# Mutating a minibinder against ribosomal silencing factor RsfS

Target, RsfS from Actinomycetota: MTSRASLDNLPQLLLAAAQGAADLQATDLLALDVGDVLGITDWFLVASSSNTRQVRRVAEEVEVAVKGAGGDGPLRIEGMEDARWILLDFGMFVVHIFHDETRSFYDIERLWSDVPKISFDADGNPIS

Starting binder, 93 residues: MKDWKEIEKELEKIFDEIPDELEEAAKKYGYSLEEYLDLIVEFIREAGKNNSDLKEELDDEEFREALKRIVALIADGLGPILARWREKRKEKR

Predicted structure:
Amino acid sequence: MTSRASLDNLPQLLLAAAQGAADLQATDLLALDVGDVLGITDWFLVASSSNTRQVRRVAEEVEVAVKGAGGDGPLRIEGMEDARWILLDFGMFVVHIFHDETRSFYDIERLWSDVPKISFDADGNPIS
Amino acid sequence: MKDWKEIEKELEKIFDEIPDELEEAAKKYGYSLEEYLDLIVEFIREAGKNNSDLKEELDDEEFREALKRIVALIADGLGPILARWREKRKEKR
């Protein structure tokens, strides 16, 4: 058993990202503990919005929130142009922001259905 | 869990069904098609091994549809992750 199996192990910068997404009304926030299966990052943070303009705004707010919490900007950003699936790679965690339809189609959490997961309430606070 | 050789055969069939989509995705991330398909197969084998849809609880049609969705997810959007994942594996080997 590792120390990252609980709420106590969520990175502070990931919590800031989740708060930023929640501030812009992103929905279905979910953190996937992928460190054991991927080895290159510890968490995926997944969020949704109902239109591409809002997806883009959520991504921008996530960047602002992480920087405001003392983090560096993302190593890589993908998908900002179409804004159906934006990937922000912060190194130790990766943020995925989906348009609702795109999230339903790809069902990203199903690929790692057996990893530990943490949900978030509407205010961006983690729920056990 | 389905045998890996069976999974690999199904992946080859799926790749044959959507070659234009896979080629477009490969170009997006800077791979040749052959390189990208190999990387997708390797990623599913190593990073997807705990996936419940790859276990033997699904009938053949449901299994095939699940595998197609996994391929689409990886090919269309996880290219940046695959690049870092591949580089990290080179350093370990």

All structures and binding effects here are model predictions, and experiments might show something different.

## L73K + L78Y + W85M

In the starting binder, L73 rests against target W85, Y106, I108 and L111. Binder L78 also touches target W85, while the binder's own W85 meets target L38.

The substitutions are predicted to reduce affinity, so the starting design remains the running best. The binder shifts: Y78 touches target L87 and hydrogen-bonds to H96, M85 meets target I40, and K73 keeps only target W85. Placing a charge against a hydrophobic patch may be costly, though the shift makes individual effects hard to separate.

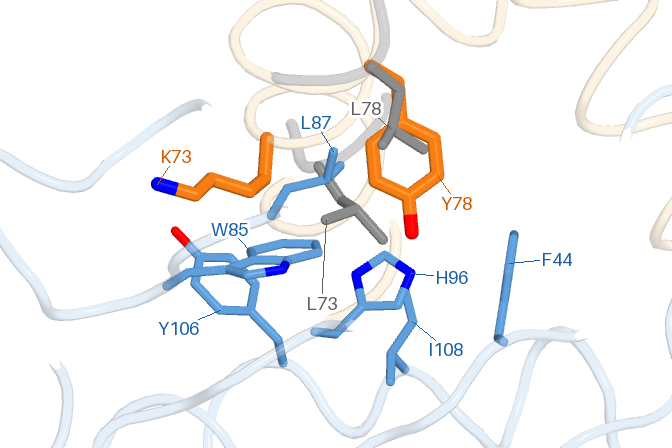
L73K and L78Y near target W85, H96 and Y106, with the old binder overlaid on the new pose, old side chains gray, new ones orange and target residues blue. The close-ups each come from a single predicted structure, whose polar contacts are dashed; the description keeps to bonds found in a majority of the models.

## A83K + R84K

Binder A83 has no lasting contact. R84 lies against target I40, hydrogen-bonds to the backbones of I40 and G91, and forms a salt bridge with D89.

The predicted call on this pair: worse, so it is dropped. K83 makes no contact, and K84 keeps the I40 contact and salt bridge but loses the backbone hydrogen bonds. Charge alone seems insufficient here, since arginine's broad guanidinium group can reach more partners than lysine's amine.

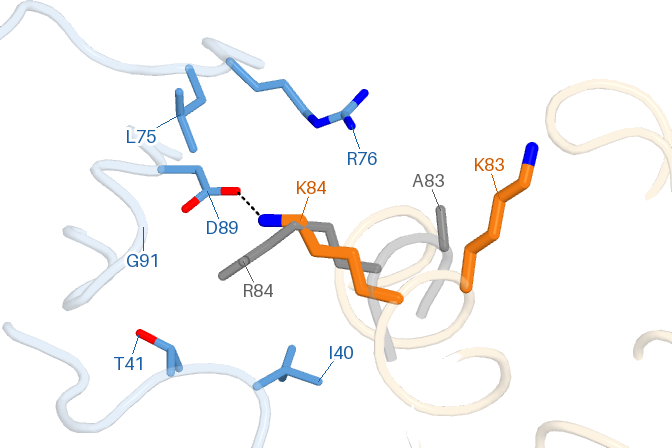
R84K and A83K with target I40, D89 and G91.

## R69I + L73F

Binder R69 leans on target Y106, and L73 sits against target W85, Y106, I108 and L111.

Within the binder, these changes decrease predicted affinity and are not kept. Both new residues retain their partners, but binder L78 loses target W85 and binder I81 loses target L87. The bulkier phenylalanine may prop the neighboring helix away from the target.

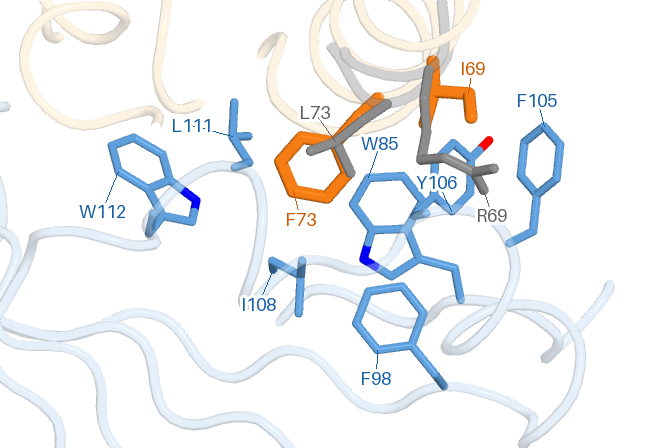
L73F and R69I beside target W85, Y106, I108 and L111.

## D3S + A66Y + L73A

Binder D3 and A66 make no regular contact, while L73 meets the hydrophobic patch of target W85, Y106, I108 and L111.

As a variant of the running best, this mutant is a stronger predicted binder and takes its place. Y66 lies along target R110 and hydrogen-bonds to the backbones of R110 and L111. A73 touches only target W85 and Y106, and S3 stays uninvolved. Binder K28 and Y29 also pick up target E78. Tyrosine plausibly adds an anchor while alanine lets the helix settle, but neither is tested alone.

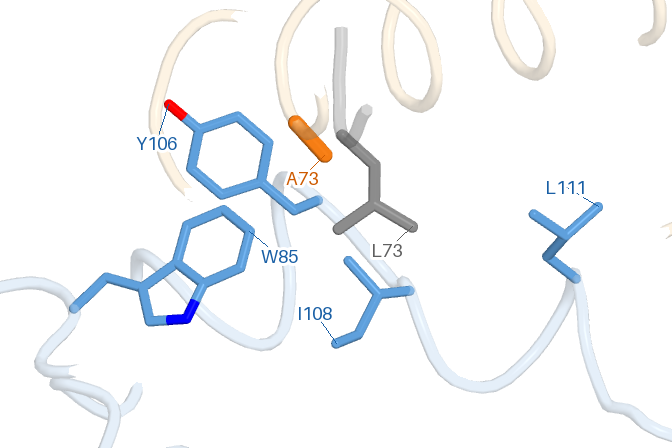
L73A facing target W85, Y106, I108 and L111.

## A47I + A72L

Binder A47 touches target L111 and W112, and A72 only grazes target Y106.

I'd call this pair a predicted winner for binding, and both mutations carry forward. I47 keeps the same partners with more hydrophobic surface, and L72 reaches target F105. Binder N50 gains target V37 and a backbone hydrogen bond with D114, while binder R69 gains target F105. The larger side chains probably fill space that the alanines left empty.

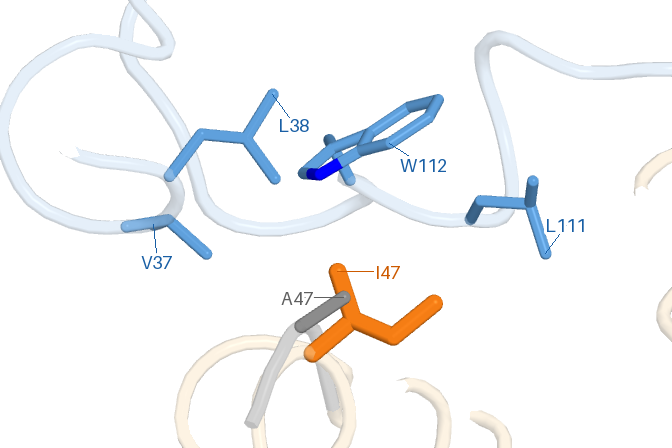
A47I among target V37, L38, L111 and W112.

## N51W + L78V + I81S

Binder N51 hydrogen-bonds to target S113 and the backbones of R110 and L111. Binder L78 touches target W85, and I81 nestles against target I40, F44 and V94.

We'd expect binding to be far weaker than the running best's, and the mutant is discarded. No reliable bound arrangement emerges, so its contacts cannot be read. Losing both a compact hydrogen-bonding amide and a hydrophobic anchor could explain this.

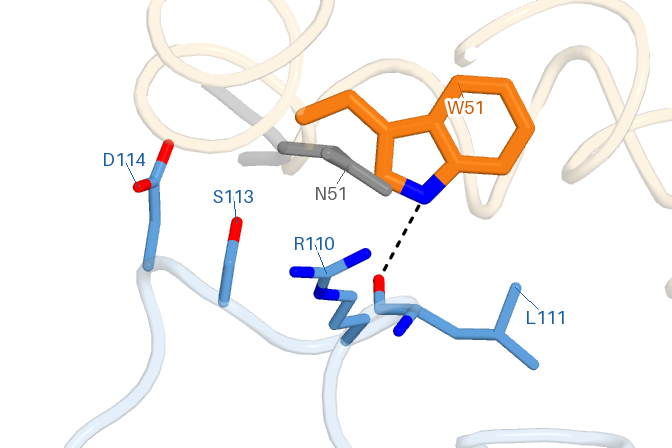
N51W with target R110, L111, S113 and D114.

## E46N + K55R + K92Q

Binder E46 just brushes target V37. Neither K55 nor K92 holds a contact in the running best.

The substitutions enhance predicted affinity, and this mutant becomes the running best. N46 hydrogen-bonds to the backbone of target V37, R55 forms a salt bridge with target D114, and Q92 touches nothing. Both new bonds may help: an amide can donate to a backbone carbonyl where a carboxylate cannot, and arginine pairs well with aspartate.

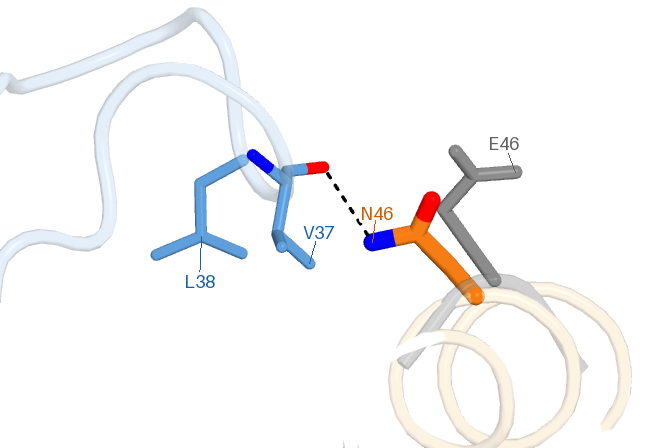
E46N next to target V37 and L38.

## L37M + N50Y + R69I

Binder L37 is off the interface. N50 touches target V37 and V115 and pairs backbone to backbone with S113 and D114. Binder R69 lies over target F105 and Y106 and hydrogen-bonds to the F105 backbone.

The predicted call: no real difference, so the running best stands. M37 makes no contact, Y50 loses target V115 but keeps the backbone pairing, and I69 holds only target Y106. Backbone bonds need no particular side chain, which may explain the tolerance at 50.

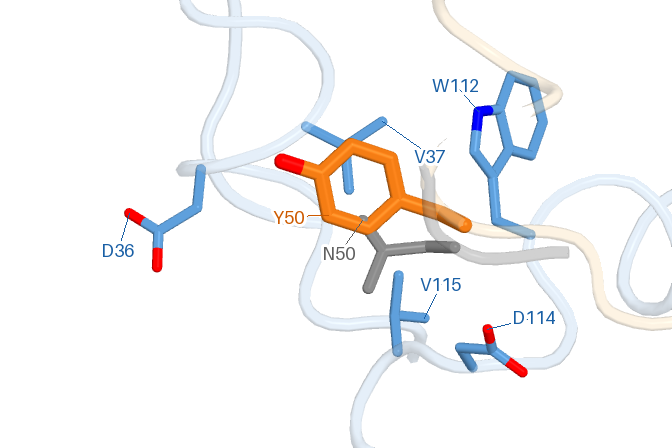
N50Y near target V37, D114 and V115.

## K2R + N50Y + R93Q

Binder K2 and R93 sit at the chain ends without target partners. N50 meets target V37 and V115 and the backbones of S113 and D114.

Within the binder, these changes leave predicted affinity about the same and are not adopted. The end residues stay uninvolved, and Y50 reproduces the asparagine's contacts. The ring appears to fit without adding anything useful.

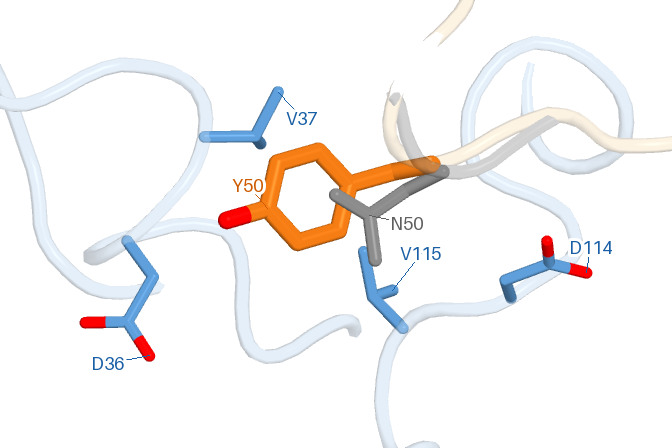
N50Y beside target D36, V37, D114 and V115.

## V41K + N50Y + R69I

Binder V41 has no target partner. N50 touches target V37 and V115 alongside its backbone pairing, and R69 engages target F105 and Y106.

As a variant of the running best, this is predicted to be about an equally effective binder, and it is set aside. K41 makes no contact, Y50 gives up target V115, and I69 gives up target F105. Binder F43 gains target W112 and binder S52 bonds to target S113, perhaps offsetting those losses.

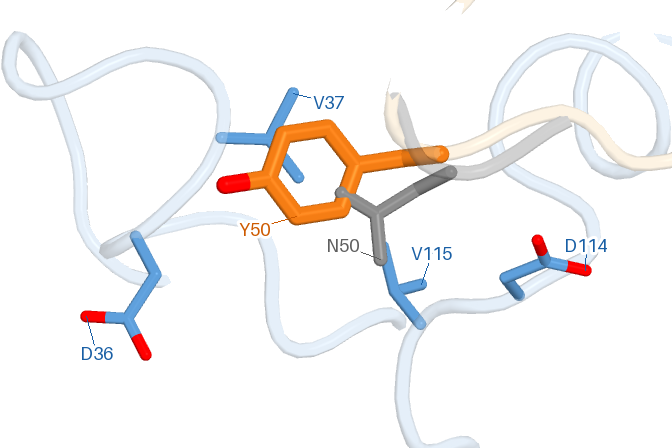
N50Y with target V37, D114 and V115.

## Y66D + A73S + D76G

Binder Y66 lies along target R110 and bonds to its backbone. Binder A73 touches target W85 and Y106, and D76 rests against and hydrogen-bonds to target Y106.

I'd call this mutant a heavy loser for predicted binding, and it is rejected. D66 forms a salt bridge with target R110, but binder D53 loses its own bridge to that residue. S73 keeps its partners, while G76 has none. The ion pair seems merely to move, at the price of the hydrogen bonds from 66 and 76. Glycine may also loosen the helix.

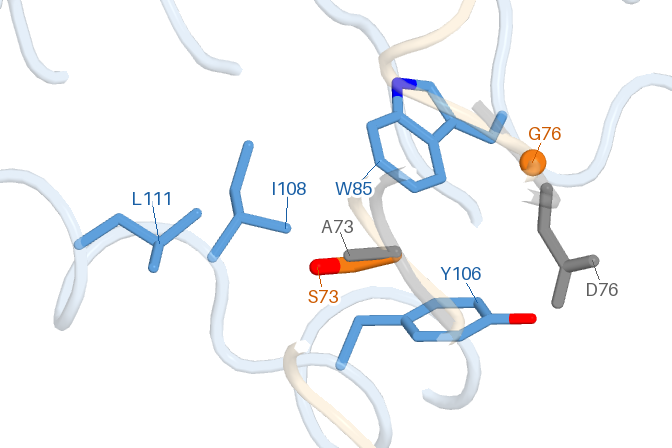
A73S and D76G near target W85 and Y106.

## R55K + G77R + L78H

Binder R55 pairs with target D114, G77 skims target W85 and L87, and L78 rests against target W85.

We'd expect weaker binding than the running best's, so nothing carries forward. K55 loses the salt bridge, and H78 still meets target W85. R77 touches target E78 and W85, bonds to the W85 backbone and pairs with D82. These gains apparently cannot cover the losses, which include binder N50's backbone bond with target D114 and binder D53's bridge to target R110.

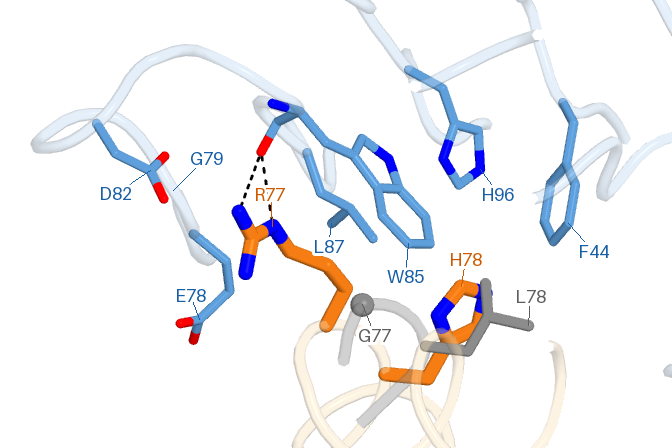
G77R and L78H around target E78, D82 and W85.

## D59S + R69I

Binder D59 makes no lasting contact. R69 covers target F105 and Y106 and bonds to the F105 backbone.

The substitutions are predicted to be roughly neutral for affinity, leaving the running best in place. S59 touches nothing and I69 keeps only target Y106, so arginine's hold on F105 looks dispensable. This also points toward L73F as the problem in R69I + L73F, although that background was different.

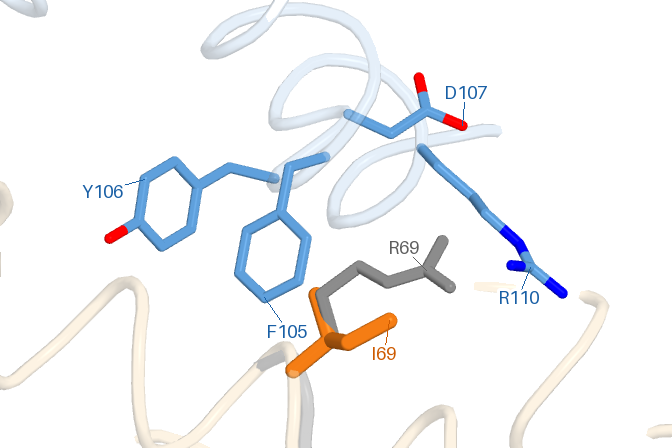
R69I beside target F105 and Y106.

## N50Y + R86W

Binder N50 touches target V37 and V115 and pairs with the S113 and D114 backbones. Binder R86 has no target partner.

The predicted call here: worse, and the pair is dropped. Y50 loses target V115, as it did in neutral mutants, and W86 makes no contact. Suspicion therefore falls on R86W, but the contacts do not explain the decline.

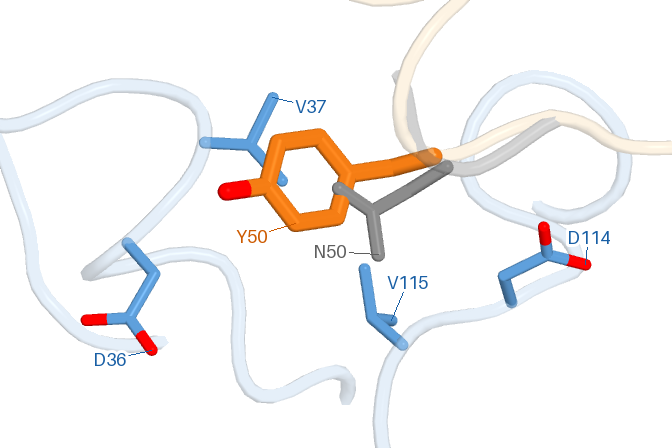
N50Y close to target V37, D114 and V115.

## F43Y + Y66W + I70D

Binder F43 meets target L38, Y66 lies against and bonds to target R110, and I70 touches target L111.

Within the binder, these changes sharply decrease predicted affinity and are discarded. Each position keeps its neighbor, but W66 lacks the backbone hydrogen bond, and binder N50, N51 and D53 each lose a contact. D70 presses a carboxylate against a leucine, a likely major cost because the charge must shed water without gaining a partner.

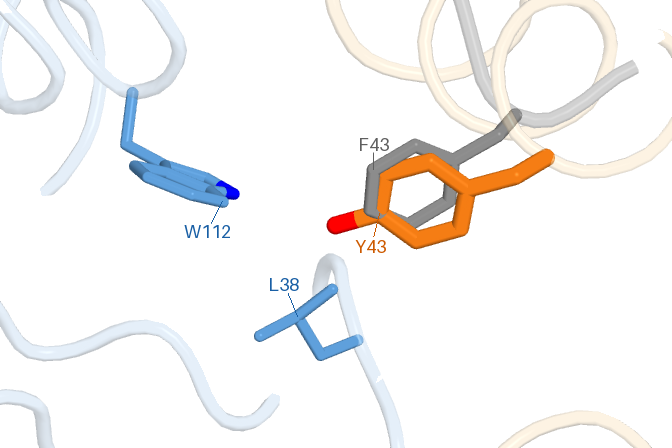
F43Y with target L38 and W112.

## N46L + I47A + R55H

Binder N46 bonds to the backbone of target V37, I47 sits against target L111 and W112, and R55 pairs with target D114.

As a variant of the running best, this is a far weaker predicted binder and is not kept. L46 touches target V37 without the hydrogen bond, A47 offers less surface to the same partners, and H55 loses the salt bridge. Undoing these earlier gains together supports their collective value without ranking them.

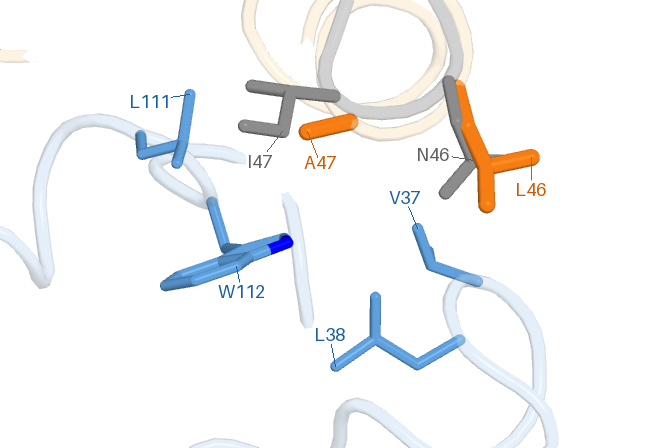
I47A and N46L near target V37, L111 and W112.

## F43L + G77P + L78M

Binder F43 rests against target L38, G77 lightly contacts target W85 and L87, and L78 touches target W85.

I'd call this a predicted loser by a wide margin, so the running best stays. L43 hardly reaches target L38, while P77 and M78 both touch target W85. Binder D53 and Y66 lose their polar bonds to target R110. Proline may distort a turn that suits glycine, and the smaller residue at 43 may leave a gap.

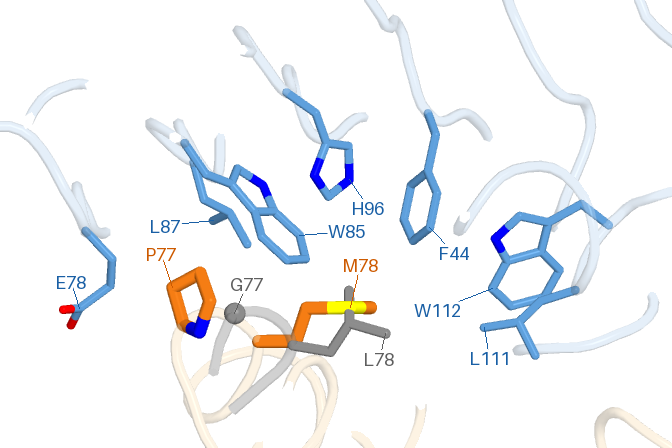
L78M and G77P around target F44, W85 and L87.

## R69Y + L72W + K88F

Binder R69 engages target F105 and Y106, L72 touches target F105, and K88 lies against target G39 and I40.

We'd expect much weaker binding than the running best's, and the mutant is rejected. Y69 keeps only its side-chain contact with target F105, W72 leaves F105 and merely grazes target Y106, and F88 retains both partners. Since isoleucine is tolerated at 69, crowding by the new rings seems likelier than a need for arginine.

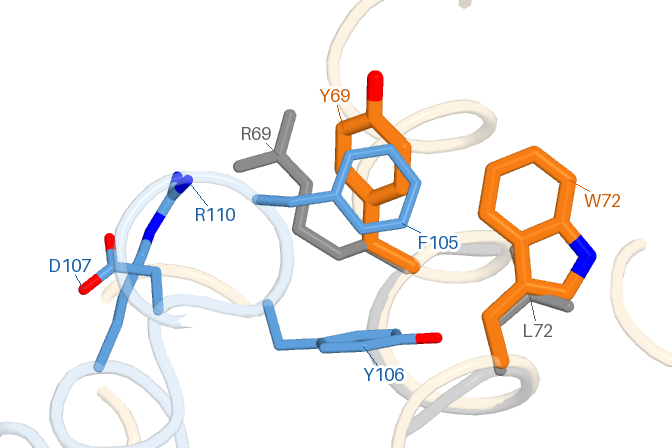
R69Y and L72W beside target F105 and Y106.

## D53E + Y66A + L78F

Binder D53 forms a salt bridge with target R110, Y66 lies along R110 and bonds to its backbone, and L78 touches target W85.

The substitutions are predicted to reduce affinity greatly and are dropped. E53 keeps the bridge, and A66 still touches target R110 but loses the hydrogen bond. F78 reaches target F44, W85, H96, I108, L111 and W112, while binder K28, N50 and N51 each lose a contact. Losing the tyrosine may outweigh the new contacts, or the ring at 78 may wedge the partners apart.

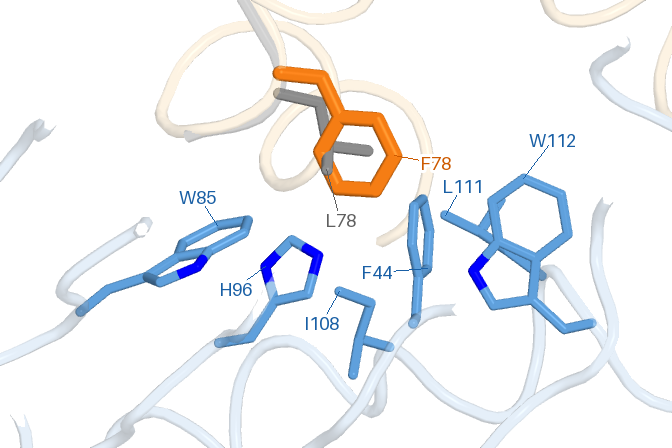
L78F among target F44, W85, H96, I108, L111 and W112.

## What RsfS wants from a binder

The overall best design is the E46N + K55R + K92Q mutant, which also carries D3S, A47I, A66Y, A72L and L73A. It is predicted to bind far better than the start, with a confidently modelled interface.

Final binder: MKSWKEIEKELEKIFDEIPDELEEAAKKYGYSLEEYLDLIVEFIRNIGKNNSDLREELDDEEFREYLKRIVLAIADGLGPILARWREKRKEQR

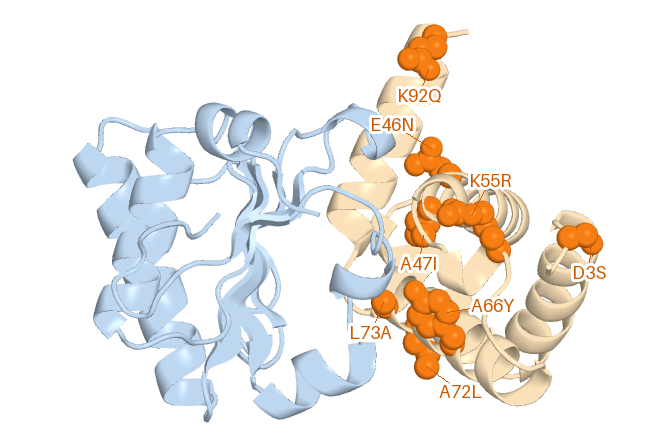
The whole final complex, with the target pale blue, the binder pale orange and side chains that differ from the start as orange spheres.

The predictions favor hydrophobic side chains sized to their sites: binder F43 against target L38, I47 against L111 and W112, I70 against L111, and L72 against F105. They favor a small A73 beside target W85 and Y106, L78 against W85, and I81 against I40, F44, L87 and V94. Every mutant replacing binder L78 fares worse, though always with other mutations present.

Around these, the predictions favor polar groups that reach the target's backbone: binder N46 to target V37, N51 to R110 and L111, Y66 to R110, and R84 to I40 and G91. Binder D76 hydrogen-bonds to target Y106, and salt bridges join binder K28, D53, R55 and R84 to target E78, R110, D114 and D89, respectively. Binder position 50 tolerates tyrosine and 69 tolerates isoleucine, with no predicted gain.

The predictions disfavor charges at binder 70 and 73, large rings at 72, 73 and 78, lysine in place of arginine at 55 and 84, and replacing G77 or Y66. These are inferences from combined mutations, and they suggest that preserving the fit across the interface matters more than adding contacts at one position.